Mutating an antibody Fv against bacterial ThiS

A tyrosine on a helix of ThiS, a bacterial thiamine biosynthesis protein, was the most distinctive residue of the site that this antibody Fv faced. Every structure here is a prediction, and every judgment of binding was drawn from those predictions, with nothing measured.

Target sequence: MKLTVKLIGPLIYEGGFSEKALTLPGPMTAGELSAYVKIDKKRPTIITRNGKAVAAGDQLKDGDRVVISHIYSGG

Starting Fv: VH: QVQLVQSGAEVKKPGASVKVSCKAFGYTFTDFVIHWVRQAPGQGLEWVGWIKINSGGTKYAQKFQGRVTMTRDTSISTAYMELSRLRSDDTAVYYCARVDELDDQFYFAVWGQGTMVTVSS VL: DIQMTQSPSSVSASVGDRVTIACRASQDVGTPVNWYQQRPGKAPQLLIYAASRLQSGVPSRFSGSGSGTDFTLTINSLQPEDFATYYCQQYNLLPFTFGGGTKLEIK

The predicted pose of the binder on its target:
Amino acid sequence: MKLTVKLIGPLIYEGGFSEKALTLPGPMTAGELSAYVKIDKKRPTIITRNGKAVAAGDQLKDGDRVVISHIYSGG
Amino acid sequence: QVQLVQSGAEVKKPGASVKVSCKAFGYTFTDFVIHWVRQAPGQGLEWVGWIKINSGGTKYAQKFQGRVTMTRDTSISTAYMELSRLRSDDTAVYYCARVDELDDQFYFAVWGQGTMVTVSS
Amino acid sequence: DIQMTQSPSSVSASVGDRVTIACRASQDVGTPVNWYQQRPGKAPQLLIYAASRLQSGVPSRFSGSGSGTDFTLTINSLQPEDFATYYCQQYNLLPFTFGGGTKLEIK
Repeated sequence: MKLTVKLIGPLIYEGGFSEKALTLPGPMTAGELSAYVKIDKKRPTIITRNGKAVAAGDQLKDGDRVVISHIYSGG
Repeated sequence: QVQLVQSGAEVKKPGASVKVSCKAFGYTFTDFVIHWVRQAPGQGLEWVGWIKINSGGTKYAQKFQGRVTMTRDTSISTAYMELSRLRSDDTAVYYCARVDELDDQFYFAVWGQGTMVTVSS
Repeated sequence: DIQMTQSPSSVSASVGDRVTIACRASQDVGTPVNWYQQRPGKAPQLLIYAASRLQSGVPSRFSGSGSGTDFTLTINSLQPEDFATYYCQQYNLLPFTFGGGTKLEIK
């Protein structure tokens, strides 16, 4: 399964990349992809699939563009 | 009180290597990422790469891949950048900078004073 | 790589003038854009982060705006200490890149 993953802000340091094309070993959910790219589970994130927010359990499809960011702490 | 102090100016011949040091003061060194940025005389700023101090993990700009090595010694709160196979166009001031984070943003808030590296035959 | 194109490359102005410096990204970078001031012989200093947020200790005569591809730094009522070179920087995509600089000179 081939995806594009983009990391926002300080997540670039955690993942070691800003945007990357990945060939995955098999089907993954959004949460599994986040772990696969080594994003710390302790920090809350928002994951979008093709521009729309998804839950950690939501399935990804071949060709998806996935964006991972922290949820902004607005105070 | 928070500061980065770099090693002194260096003069090198083409083909040599240089190792620049960056000593941190006034904060917990291992909590931060250090970036290296250079500036050729009379020119703009160029990002060289980073080192994550806690893990030692590095990222280099593609232009420097294979010639640059960034390391750190946490026992003396010091980061290092070594550039090998020097050429005259590597003549620049080399800065270390600490990245600060605020509200999911980051920026180079604290800079070393710079280290002039001159490469000439 | 994202190119950050600054204009003008230099500007002459007088104390008390209002100056606007532009920075254009070669592709959409959102708001991850910083502005730095560099005085001769000194390291750069942060002025603005996230396109529009003023760093602590920076005078309020400095302001930033923009998102996507077009960003501006504005200096209202120039002071003698403001004659320096200004750089924008994007941090949306690796490698991080800086603008070519805008040198602000006294008229």

Numbering runs sequentially along each chain and follows no antibody scheme. The tyrosine, target Y13, was surrounded by heavy-chain V33, H35, W50, K52, V99 and F106. Nearby, heavy-chain D104 met target H70 and Y72, while light-chain N92 and L94 hydrogen bonded to target K6 and S18, respectively. Each step was compared with the baseline, the best design up to that point.

In step 1, heavy-chain V99T + Q105Y, both in CDR-H3, was predicted to be neutral. T99 hydrogen bonded to target Y13 where valine had packed against it, and Y105 gave up glutamine's faint contact with target P10. Heavy-chain E101 also shifted from target P10 to Y13. These exchanges brought no clear gain and were not kept.

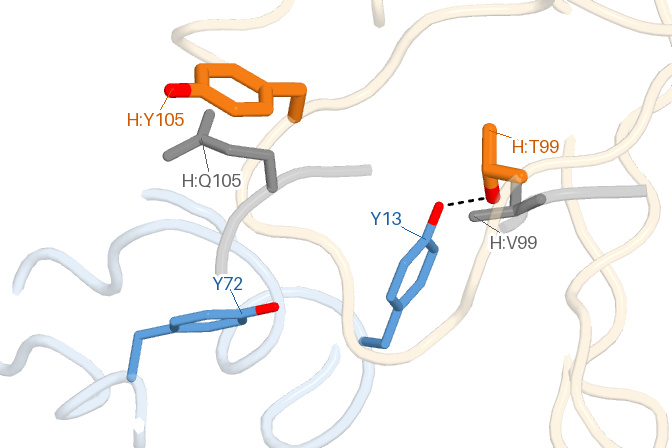
Heavy-chain V99T + Q105Y with target Y13 and Y72, showing old side chains in gray, new ones in orange and target residues in blue. Dashes in these pictures mark polar contacts in a single prediction; the text follows the consensus of the predictions, so the two can differ.

Step 2 made heavy-chain W50V in CDR-H2, and predicted binding was much weaker. The tryptophan had lain against target I12 and Y13, and the variant could not be placed reliably on the target. Valine probably covered too little of the surface that the broad indole had spanned.

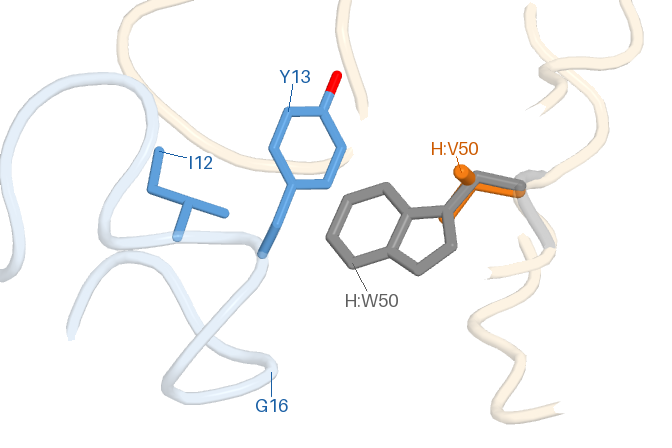
Heavy-chain W50V, overlaid on the baseline pose, with target I12, Y13 and G16.

Heavy-chain W50Y + F106W, in step 3, scored below the baseline. F106, in CDR-H3, had rested on target G9, P10 and Y13, and the variant's position was uncertain. Keeping both residues aromatic was apparently not enough, though the cost could not be assigned to either mutation.

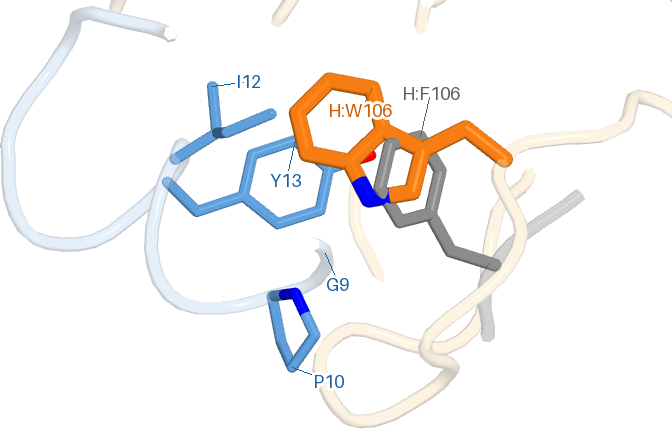
Heavy-chain F106W beside target G9, P10, I12 and Y13.

With heavy-chain K52L in step 4, computed binding went down sharply. This CDR-H2 lysine had packed against target Y13 and hydrogen bonded to its backbone. A leucine side chain cannot make that bond, but it also differs in shape and charge, and without a dependable model the cause remained open.

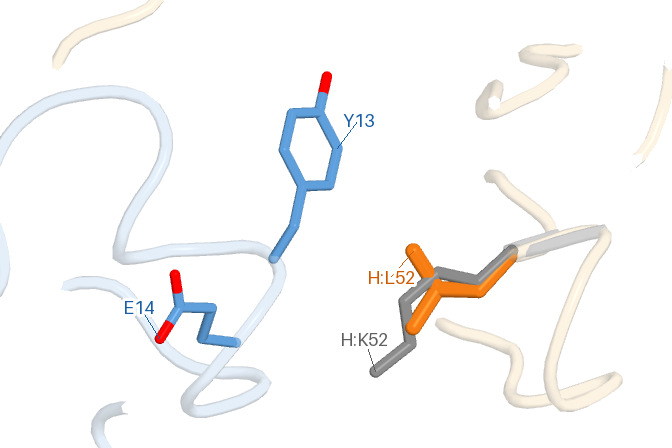
Heavy-chain K52L, overlaid on the baseline pose, with target Y13 and E14.

Step 5, heavy-chain K52F + E101F, was predicted to be highly damaging. The lysine at target Y13 and the CDR-H3 glutamate at target P10 both became bulky, uncharged rings, and no convincing complex emerged. Either crowding or lost polar interactions could have been responsible.

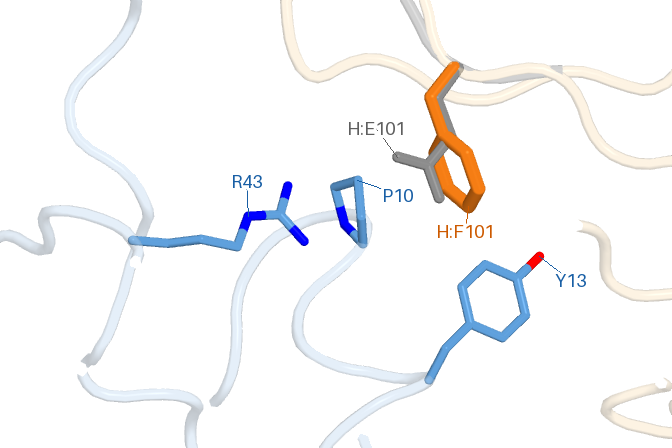
Heavy-chain E101F, overlaid on the baseline pose, with target P10, Y13 and R43.

Step 6 made heavy-chain F106L, and predicted binding was much stronger. Leucine kept the contacts with target G9, P10 and Y13 and added I12, while light-chain F96 replaced light-chain L94 against that same isoleucine. A smaller, branched side chain seemed to fit this end of the helix better than a flat ring. F106L was carried forward in the new baseline.

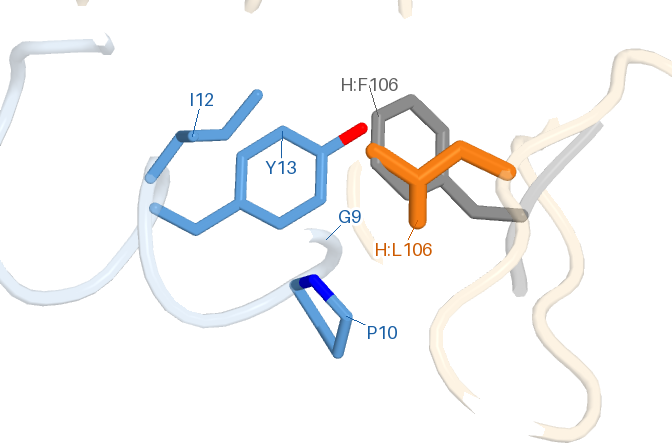
Heavy-chain F106L among target G9, P10, I12 and Y13.

In step 7, heavy-chain V33N in CDR-H1 scored far below the new baseline. Valine had offered target Y13 a small nonpolar surface, and the variant found no well-defined position. A polar amide was probably a poor partner for the ring here.

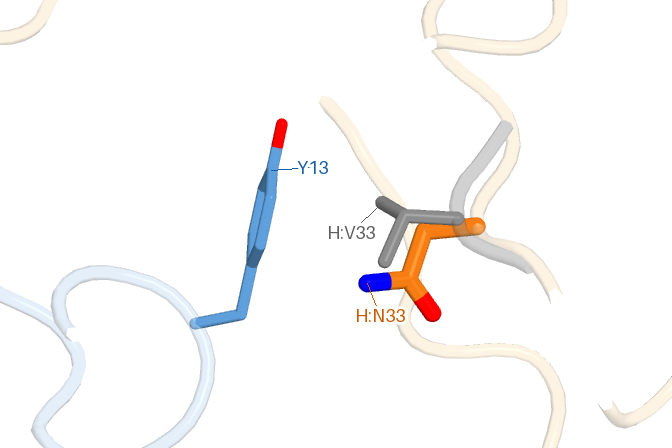
Heavy-chain V33N, overlaid on the baseline pose, with target Y13.

Heavy-chain V33W + light-chain N92Q, in step 8, was predicted to be strongly deleterious. V33 had flanked target Y13, and N92, in CDR-L3, had hydrogen bonded to target K6. The new model was too uncertain to show what replaced those contacts. Tryptophan may have overfilled valine's space, but it was not tested alone.

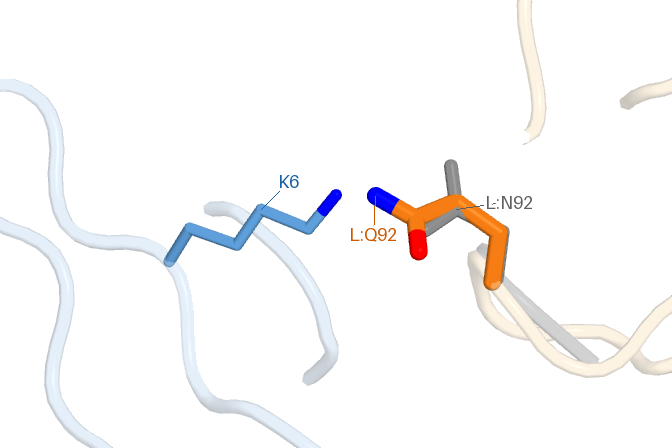
Light-chain N92Q, overlaid on the baseline pose, with target K6.

Step 9 paired heavy-chain L106M + light-chain N92Q, and computed binding went down markedly. Methionine still touched target G9 and Y13 but lost P10 and I12, while glutamine lay against target K6 without the hydrogen bond. New packing elsewhere, on target G16 and S18, did not compensate. Poorer coverage of the helix was a plausible cause.

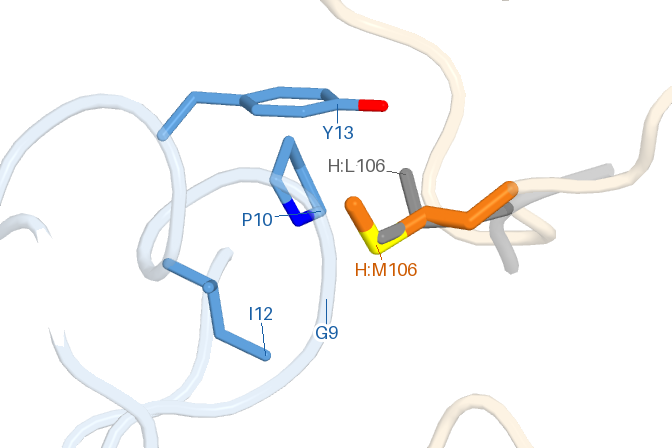
Heavy-chain L106M beside target G9, P10, I12 and Y13.

In step 10, heavy-chain K52V + light-chain N92Q was predicted to be tolerated, leaving the baseline unchanged. Valine stayed against target Y13 without lysine's hydrogen bond, and Q92 packed against target K6 and bonded to it through its own backbone. The lysine's bond thus looked dispensable, at least in this design, which unlike those of steps 4 and 5 carried heavy-chain L106. The result also suggested that N92Q was not the main problem in steps 8 and 9.

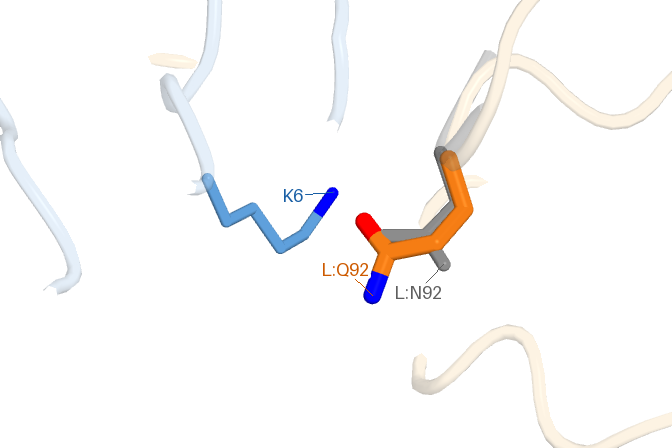
Light-chain N92Q next to target K6.

Heavy-chain L106Y, in step 11, made predicted binding far weaker. Leucine had nestled among target G9, P10, I12 and Y13, whereas the tyrosine variant had no reliable placement. Together with step 6, this suggested that an aromatic ring fitted the space less well than leucine.

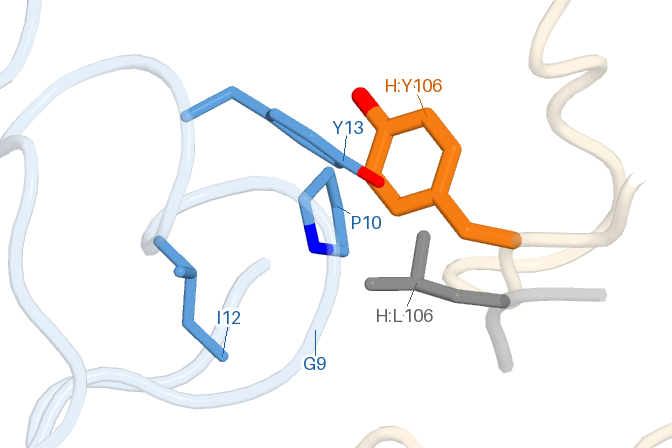
Heavy-chain L106Y with target G9, P10, I12 and Y13.

Step 12, light-chain F96T in CDR-L3, was predicted to be very damaging. The phenylalanine had covered target I12, and a short, polar threonine probably could not do the same, although the modelled complex was too doubtful to confirm it.

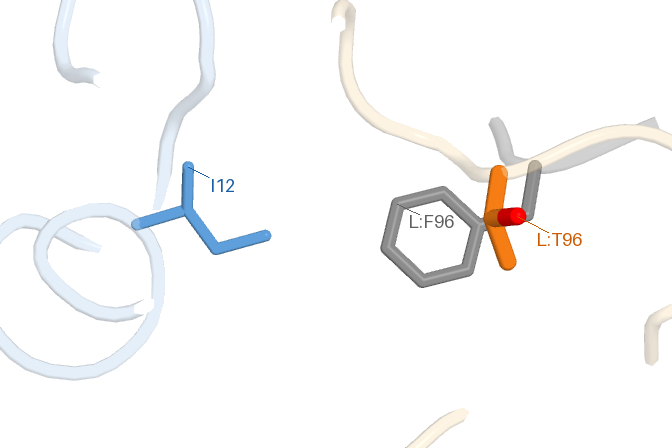
Light-chain F96T, overlaid on the baseline pose, with target I12.

In step 13, heavy-chain W50Y + light-chain N92T scored far below the baseline. The pair altered both the ring against target I12 and Y13 and the bonding partner of target K6, and no trustworthy arrangement resulted. Neither mutation was isolated, but the drop matched the earlier variants lacking heavy-chain W50.

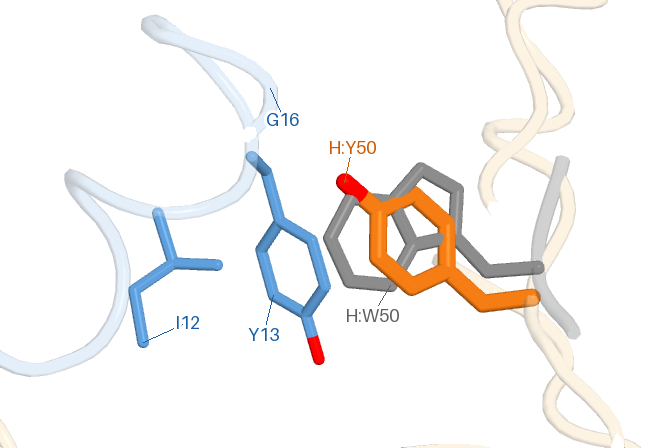
Heavy-chain W50Y near target I12, Y13 and G16.

Step 14, heavy-chain K59Y + D104Q, was predicted to be advantageous. In CDR-H2, tyrosine packed against target G16, whose backbone the lysine had hydrogen bonded. Glycine leaves the main chain exposed, which may suit a flat ring. In CDR-H3, glutamine kept aspartate's contact with target I8 and its bond to the target H70 backbone, but traded the bond to the histidine side chain for packing. Both mutations entered the baseline, their separate contributions unknown.

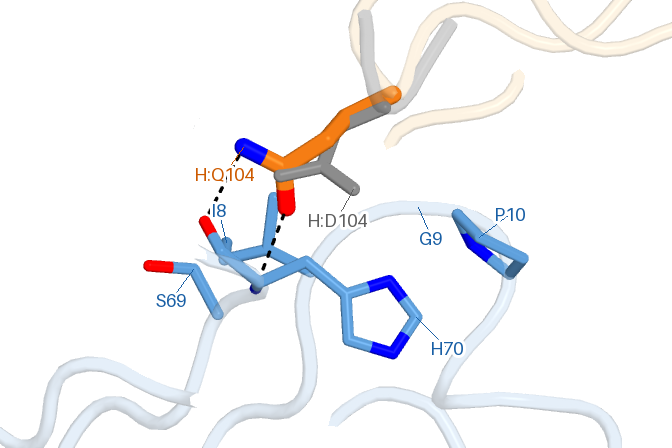
Heavy-chain D104Q with target I8, G9, P10, S69 and H70.

With heavy-chain V33T + D103Y in step 15, computed binding went down. Y103, in CDR-H3, kept aspartate's packing on target Y72 and added hydrogen bonds to target Y72 and G75, and T33 still touched target Y13. However, heavy-chain V99 lost its packing on target Y13, as did heavy-chain Q104 on target H70. Extra bonds to the target's tail apparently did not offset disturbance nearer the centre.

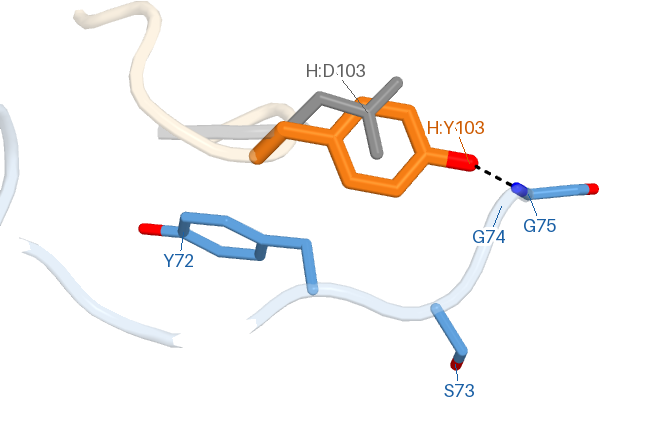
Heavy-chain D103Y along target Y72, S73, G74 and G75.

Heavy-chain Q104D + light-chain P32E, in step 16, was predicted to be beneficial. The restored aspartate bonded to both the backbone and side chain of target H70, and packed against target P10 as well as I8 and H70. In CDR-L1, proline had made no consistent contact, and glutamate only grazed target I8 and G9, so its contacts explained little. An indirect effect on the loops was possible, but neither mutation could be credited alone. The pair was carried into the baseline.

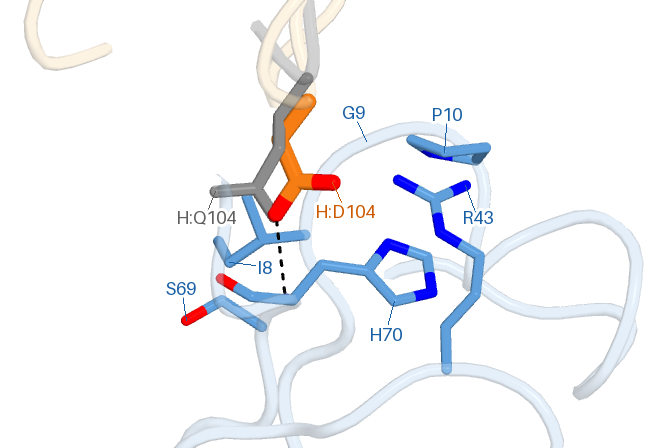
Heavy-chain Q104D with target I8, G9, P10, R43, S69 and H70.

Step 17 made heavy-chain L106N + light-chain L94A, and predicted binding was much weaker. Asparagine packed against and hydrogen bonded to target Y13 but lost G9, P10 and I12. Alanine, in CDR-L3, kept its backbone bond to target S18 but lost leucine's packing on F17 and S18. Heavy-chain K52 also lost its bond to the target Y13 backbone. The new polar contact was probably a poor exchange for so much nonpolar packing.

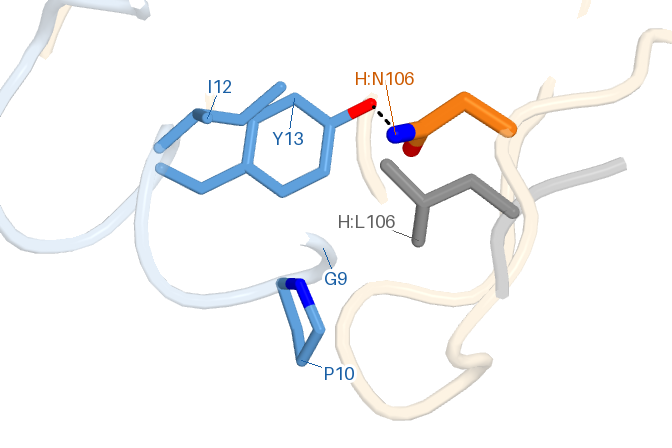
Heavy-chain L106N beside target G9, P10, I12 and Y13.

The best design overall came from step 16. It differed from the start by heavy-chain K59Y + heavy-chain F106L + light-chain P32E, and it scored far above the start with a confidently predicted interface.

Final Fv: VH: QVQLVQSGAEVKKPGASVKVSCKAFGYTFTDFVIHWVRQAPGQGLEWVGWIKINSGGTYYAQKFQGRVTMTRDTSISTAYMELSRLRSDDTAVYYCARVDELDDQLYFAVWGQGTMVTVSS VL: DIQMTQSPSSVSASVGDRVTIACRASQDVGTEVNWYQQRPGKAPQLLIYAASRLQSGVPSRFSGSGSGTDFTLTINSLQPEDFATYYCQQYNLLPFTFGGGTKLEIK

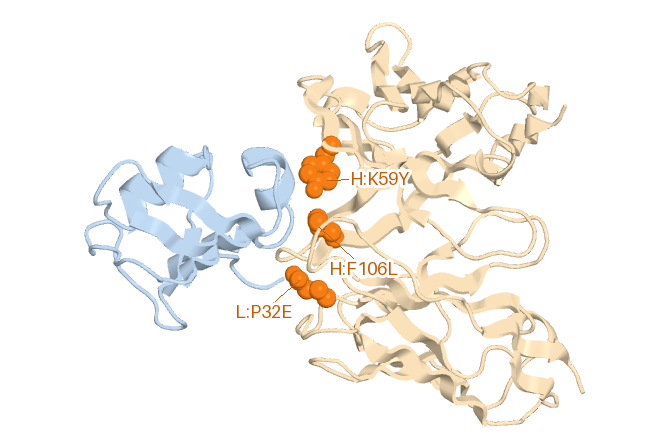
The whole final complex, with the target in pale blue, the binder in pale orange and the side chains that differ from the start as orange spheres.

Against ThiS, the predictions favored a close-fitting enclosure for target Y13 and its helix neighbours P10 and I12. That meant leucine at heavy-chain 106, the broad rings of heavy-chain W50 and light-chain F96, a small nonpolar valine at heavy-chain 33, and a hydrogen bond from heavy-chain H35, which was never varied. Heavy-chain 99 accepted valine or threonine. Heavy-chain 52 accepted lysine or, in one paired variant, valine, while variants with leucine or phenylalanine there fared poorly on the starting baseline.

Around that core, the favored design set heavy-chain Y59 against target G16, heavy-chain D104 against target H70, and heavy-chain E101 in a salt bridge with target R43. Light-chain L94 covered target F17 and S18, an amide at light-chain 92 met target K6, and light-chain E32 sat at the rim. The predictions argued against shrinking the core rings, against polar or bulky residues at heavy-chain 33, and against aromatic, polar or unbranched replacements for heavy-chain L106. They did not reward extra hydrogen bonds when packing on the helix was lost along the way.